Mutating a minibinder against a DNA alkylation repair protein

Target, a DNA alkylation repair protein: MTHLQEELFKLQDTAYRDFHSSLMPGVDKEAVIGVRTPVLRAFAKKFSKTEEAEQFMTELPHKYYEENNLHMMLIAQIKDYNMCVSETEKFLPYIDNWATCDSPLPKCFDKNKEDIIVRAKNWIATDDTYVKRYGMGVMMRLFLDEDFKEEYIQLVAGVKSEEYYVNMMIAWYMATALAKQWDAAIPYIQEHRLSEWVHRKSIQKAVESYRITPEQKDYLKGLR

Starting binder: MKLSYDDVIEIFYELLQDIIKNGGKNAKKYIKKLKKVEPEDLAQFLREVFESDDPLEEARSLLKARGFTPKEIKIIIKAMKKYQ

Backbone model:
């Protein structure tokens, strides 16, 4: 074991490990240490100041789930956009599960929307399940409000995949778009422009949301 | 979205402990029903709830759509008020 791995095992909570691992079917249970989230976050804050952290970020792939989440926490602390997005792109191919993939976006992306949109489009175009999912996540989190363009729905809705976690992200995106950009999103449902599975899942997620009005929910149910 | 999946699971873990402590004879039943939600859907649910302007109404809407009874929703919402 590495020195970092030994330190993480000192923070293990075995009851939490059993609970947490039972909810991550895409992650090997032997790869889960069981570090409570506030504890891991406090560790990451101290660890980020060390030379060991710089070495850690280059030693890919990581063995443990908590190491992958620690890596995402370290990326999120990078203030310089060019460094932040560079480290993101180096790490994305090593993401092996949806939970790590769904980590919060680095704050540096918010102020660099002209560049991050180009990178997200490139990520969506890859064959890698979690690189593609991450790119769609950027579209959903940053480009459905004031920076929205109709072409972004077309890009995400046009993704074809046999991967469950890609199709689930398309459905999540569409439900969010129905809530935030109804007029632009509703034609995709009305005209059946999505796969049958994504169509039904999108409607399911939308009707579950408080932000979709009762009238809109009734309308969507008729389009199932 | 500011919450990671691990943040969501941490909140869920704490919520389940509160339901166990305060839920009486029916606590295990409610926990079992909450655990039947597919993990990714659960993560999305908890993120939408805790990042919402009206977390309790978002939770009510989702739980109702998932077939939770008014009694079950009341108990879950009561436990969730701790985390606003």

None of these binders has been made or tested; all structures and outcomes are computed.

1. Would Y5→K be a predicted step backward for this binder? Result: Yes, modelled binding worsens. In the binder's first helix, Y5 rests against target M24, W98 and A99 and hydrogen-bonds to the backbone of target L23. Lysine cannot be placed reliably, but a charge probably suits this largely nonpolar patch poorly. The starting binder remains the working design.

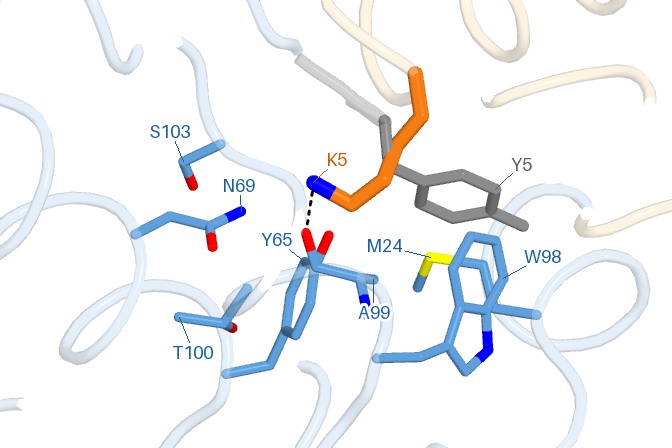
Binder Y5→K near target M24, W98 and A99, with the old side chain gray, the new one orange and target residues blue. The close-ups each come from a single predicted structure, whose polar contacts are dashed; some don't hold up in repeat predictions, and the text doesn't count them.

2. Does Y5→E make the modelled association less stable? Result: Yes, predicted stability falls, and Y5 stays. Glutamate still reaches target W98 and A99, but gives up the L23 and M24 contacts and sits near the target's negative D102. With both charges faring poorly, this position seems to prefer an uncharged side chain.

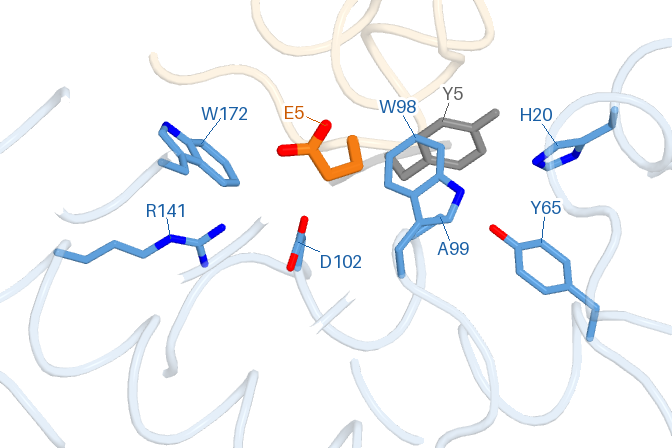
Binder Y5→E with target W98, A99 and D102.

3. Is E10→K expected to improve or spoil binding? Result: It is predicted to spoil it badly, so E10 stays. This first-helix glutamate forms a salt bridge with target R36, hydrogen-bonds to the backbone of target T37 and lies against neighboring P38. The lysine's placement is uncertain, but it cannot accept that hydrogen bond and would likely repel the arginine.

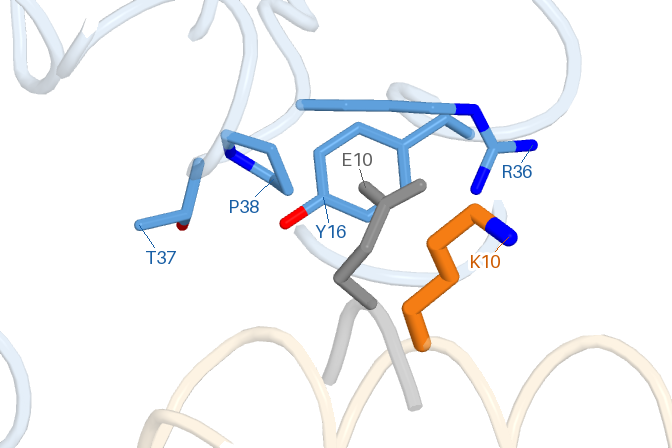
Binder E10→K with target R36, T37 and P38.

4. True or false: E14→Q + E48→A would outperform the working design in predicted binding. Result: False, the two roughly tie, and neither mutation is kept. Binder E14 also pairs with target R36, which glutamine only grazes. Binder E48, in the third helix, merely brushes target W172, and alanine makes no lasting contact. The E14 salt bridge looks dispensable.

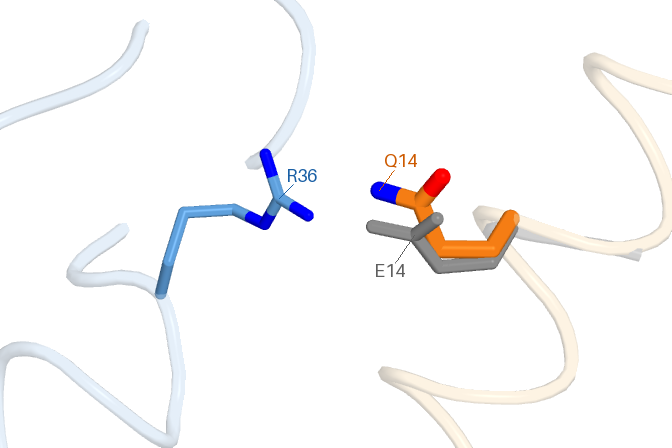
Binder E14→Q beside target R36.

5. Would D6→N + Q44→E be a step backward? Result: No, predicted binding more or less stands still, and the pair is set aside. Binder D6 hydrogen-bonds to target H20, Y65 and N69, while asparagine keeps only a contact with target T37. Binder position 44 trades its hydrogen bond to target K205 for a salt bridge and leaves target W172. Losses and gains may cancel, or neither mutation may matter much.

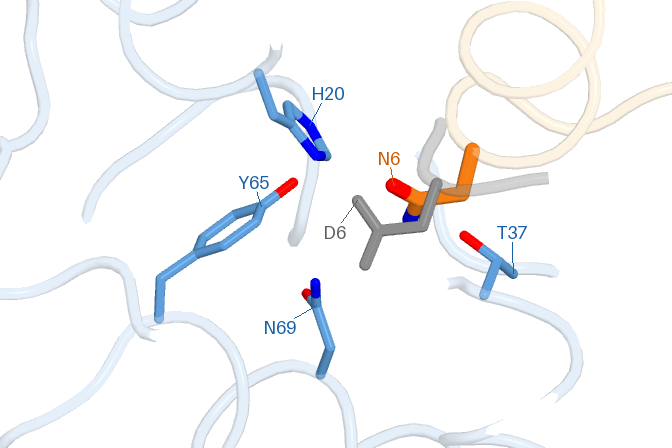
Binder D6→N among target H20, T37, Y65 and N69.

6. Does E48→H make the association less stable? Result: No, computed stability is about the same, and E48 stays. Where glutamate skims target W172, histidine hydrogen-bonds to target S209. An added hydrogen bond need not pay off, perhaps because polar groups must give up water to form it.

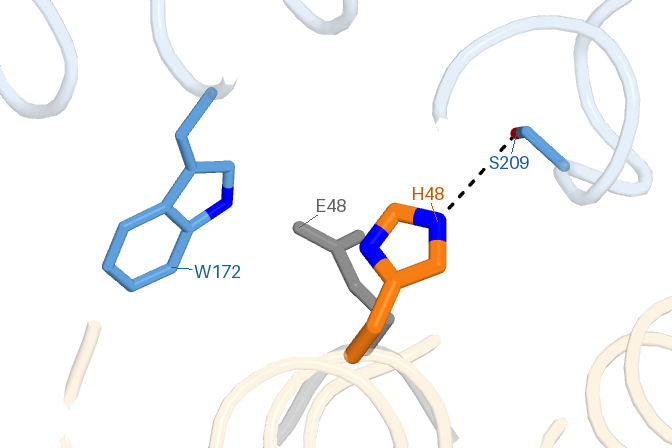
Binder E48→H with target W172 and S209.

7. Does M1→I + Y13→V tend to improve or spoil predicted binding? Result: It tends to spoil it, and both mutations are dropped. Binder M1 lies against target R141 and W172, whereas isoleucine hardly reaches the target. Binder Y13 spans target Y16, F19 and R36; valine retains only F19, and the binder's E14 salt bridge also disappears. Lost surface coverage is a plausible cause, though this round cannot separate the mutations.

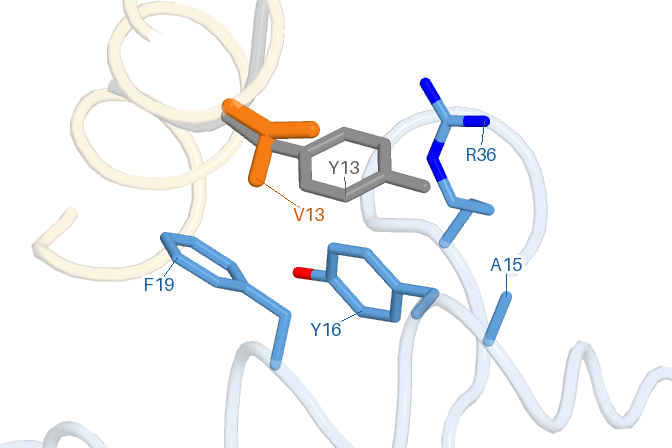
Binder Y13→V with target Y16, F19 and R36.

8. True or false: E14→I + R47→K would beat the working design. Result: False, they are about level in predicted binding, so nothing changes. Isoleucine gives up the salt bridge to target R36, again at no evident cost. In the binder's third helix, lysine loses the R47 salt bridge to target D102 and sits near the target's positive R141. These contacts look less favorable and do not explain the tie.

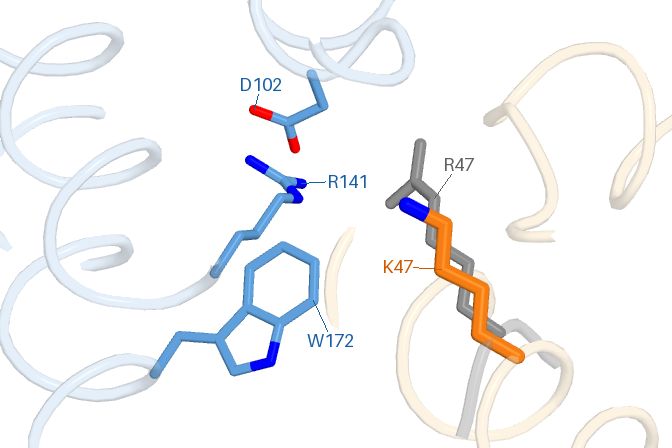
Binder R47→K with target D102, R141 and W172.

9. Would Y5→L + D6→F be a step backward? Result: No, it is a predicted step forward, and both mutations enter the working design. Leucine loses the tyrosine's hydrogen bond but stays against target W98 and A99 without bringing a charge. Phenylalanine exchanges the aspartate's hydrogen bonds for broad contact with target H20, T37, N69, A99 and S103. Elsewhere, binder S4, E10 and E48 gain hydrogen bonds to target R41, T37 and S209, respectively. Burying nonpolar surface may drive the gain, but neither mutation can be credited alone.

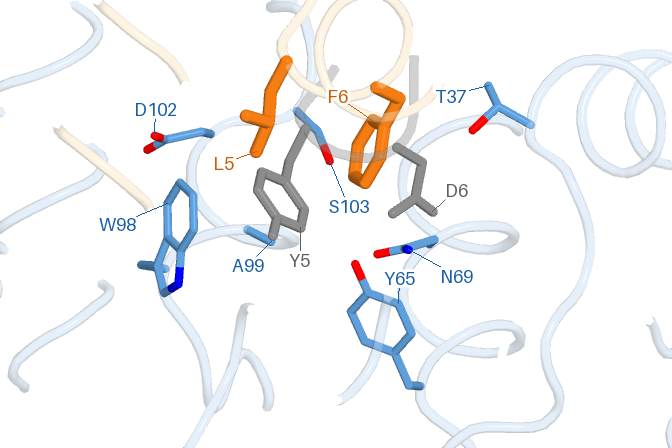
Binder Y5→L + D6→F with target T37, N69, W98, A99 and S103.

10. Does E40→I make the association less stable? Result: Yes, the modelled complex is far less stable, and E40 stays. From the third helix, this glutamate forms a salt bridge with target R133 and nestles against target W98, Y165 and M168. Isoleucine keeps only a faint touch on Y165. Those interactions apparently outweigh any repulsion between the glutamate and nearby target D102.

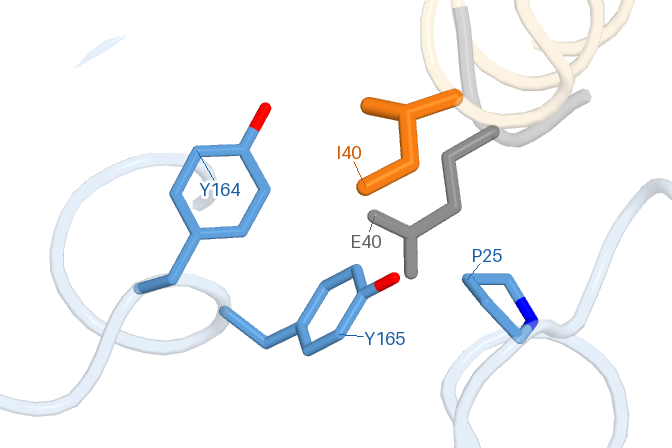
Binder E40→I near target P25, Y164 and Y165, with the old binder overlaid on the new pose.

11. Is D41→G likely to improve or spoil binding? Result: It spoils predicted binding severely and is discarded. Binder D41 forms salt bridges with target K201 and K205, while glycine holds no stable contact. Losing that charge pairing is the likely cause, and glycine's flexibility may also loosen the third helix.

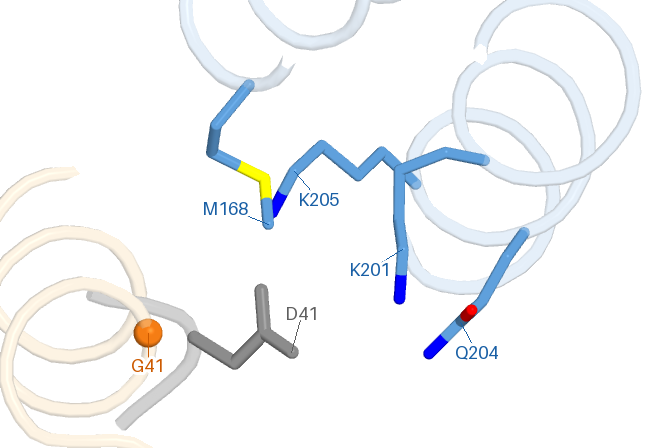
Binder D41→G with target M168, K201 and K205.

12. True or false: A43→L would outperform the working design. Result: True, it is predicted to bind better and is carried forward. Binder A43 scarcely reaches target W98, whereas leucine settles against both L23 and W98 of the target, apparently filling spare hydrophobic space. Nearby, binder E38 gains contacts with target Y164 and Y165, and binder Q44 returns to target W172.

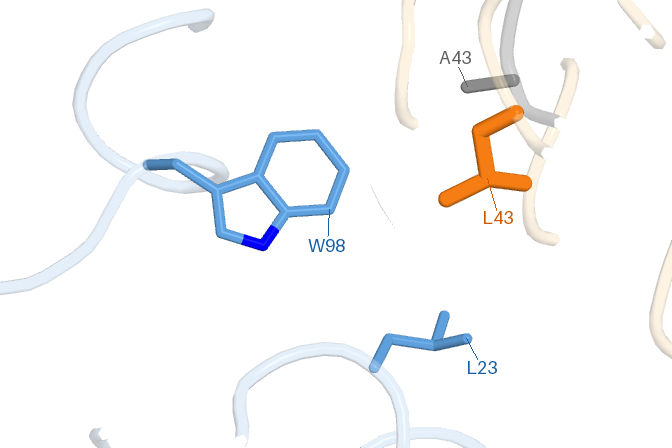
Binder A43→L with target L23 and W98.

13. Would E48→K set this binder back? Result: Yes, predicted binding worsens sharply, so E48 remains. In the working design, it now lies along target E208, S209 and Y210, hydrogen-bonding to S209 and the Y210 backbone. Lysine replaces all this with a hydrogen bond to the backbone of target K205. The ties with alanine and histidine come from a design in which E48 hardly meets the target, so its new role, the reversed charge or both could explain the difference.

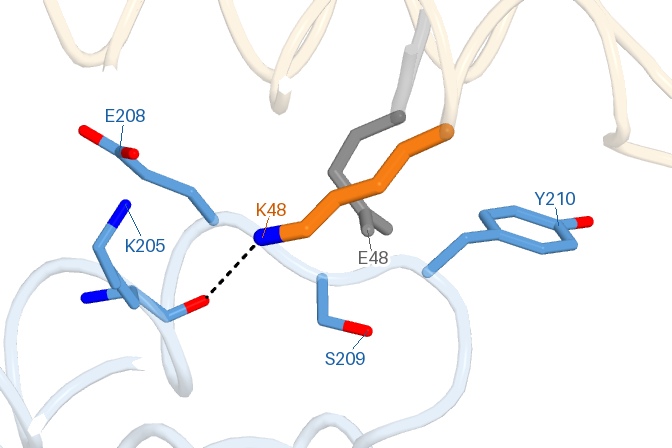
Binder E48→K with target K205, E208, S209 and Y210.

14. Does P39→L destabilize the association? Result: Yes, computed stability drops steeply, and the proline is retained. Binder P39 touches target L23 from the start of the third helix. Leucine adds target F19, but binder E38 loses its hydrogen bonds to target Y164 and Y165 and pairs with target K201 instead. Proline's rigidity may hold this turn in a shape worth more than the extra hydrophobic contact.

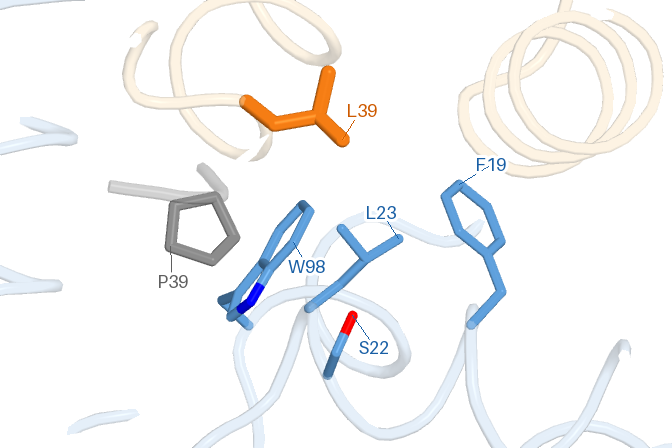
Binder P39→L with target F19, L23 and W98.

15. Should we expect L62→F to improve or spoil binding? Result: It is predicted to spoil it, and L62 stays. Both side chains reach target E208 from the binder's fourth helix, and the mutant adds a hydrogen bond between the backbones there. Farther away, some contacts form while others vanish, including a hydrogen bond from binder E10 to target T37. The larger ring may shift the binder, but the contacts give no clear explanation.

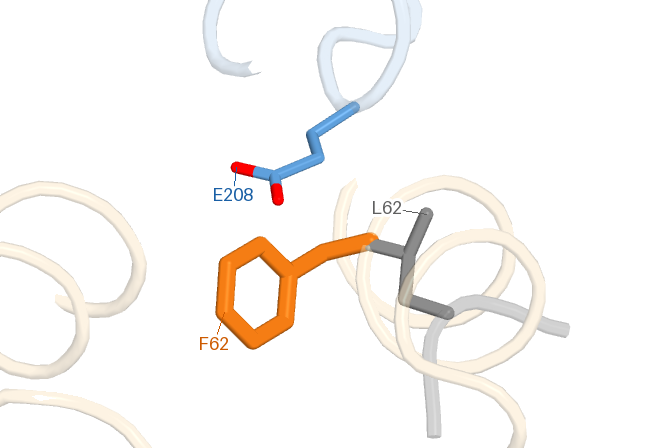
Binder L62→F beside target E208.

The best design carries Y5→L + D6→F + A43→L and is predicted to bind far better than the starting binder, with a confidently modelled interface.

Final binder: MKLSLFDVIEIFYELLQDIIKNGGKNAKKYIKKLKKVEPEDLLQFLREVFESDDPLEEARSLLKARGFTPKEIKIIIKAMKKYQ

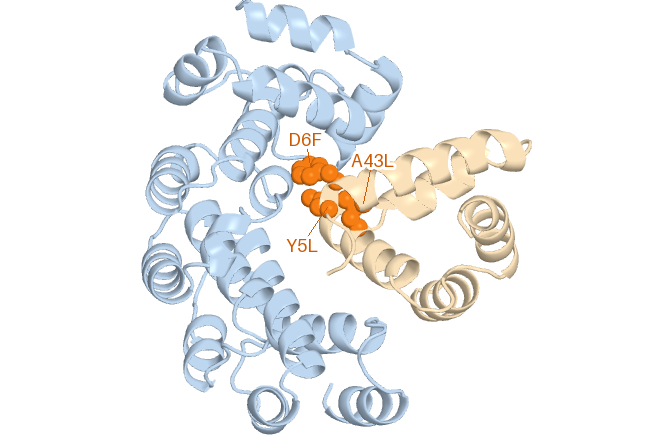
The whole final complex, with the target pale blue, the binder pale orange and the side chains from Y5→L + D6→F + A43→L as orange spheres.

What does this target want from a binder? The predictions favor hydrophobic coverage from the first and third helices. Binder L5 and F6, introduced together, cover the surface around target T37, N69, W98 and A99, while binder L43 reaches target L23 and W98. An aromatic ring at binder position 13, against target Y16 and F19, probably helps too, though that evidence comes from a paired mutation.

They also favor well-placed acidic side chains: binder E10 for target R36, binder E40 for target R133, binder D41 for target K201 and K205, and, in the later design, binder E48 for the target loop at S209 and Y210. Binder positions 14 and 47 appear more forgiving.

The predictions argue against a charge at binder position 5, lysine at 10 or 48, and stripping the acids from 40 or 41. They also prefer binder P39 to leucine and binder L62 to phenylalanine, so a larger side chain is worth judging by what happens across the whole interface.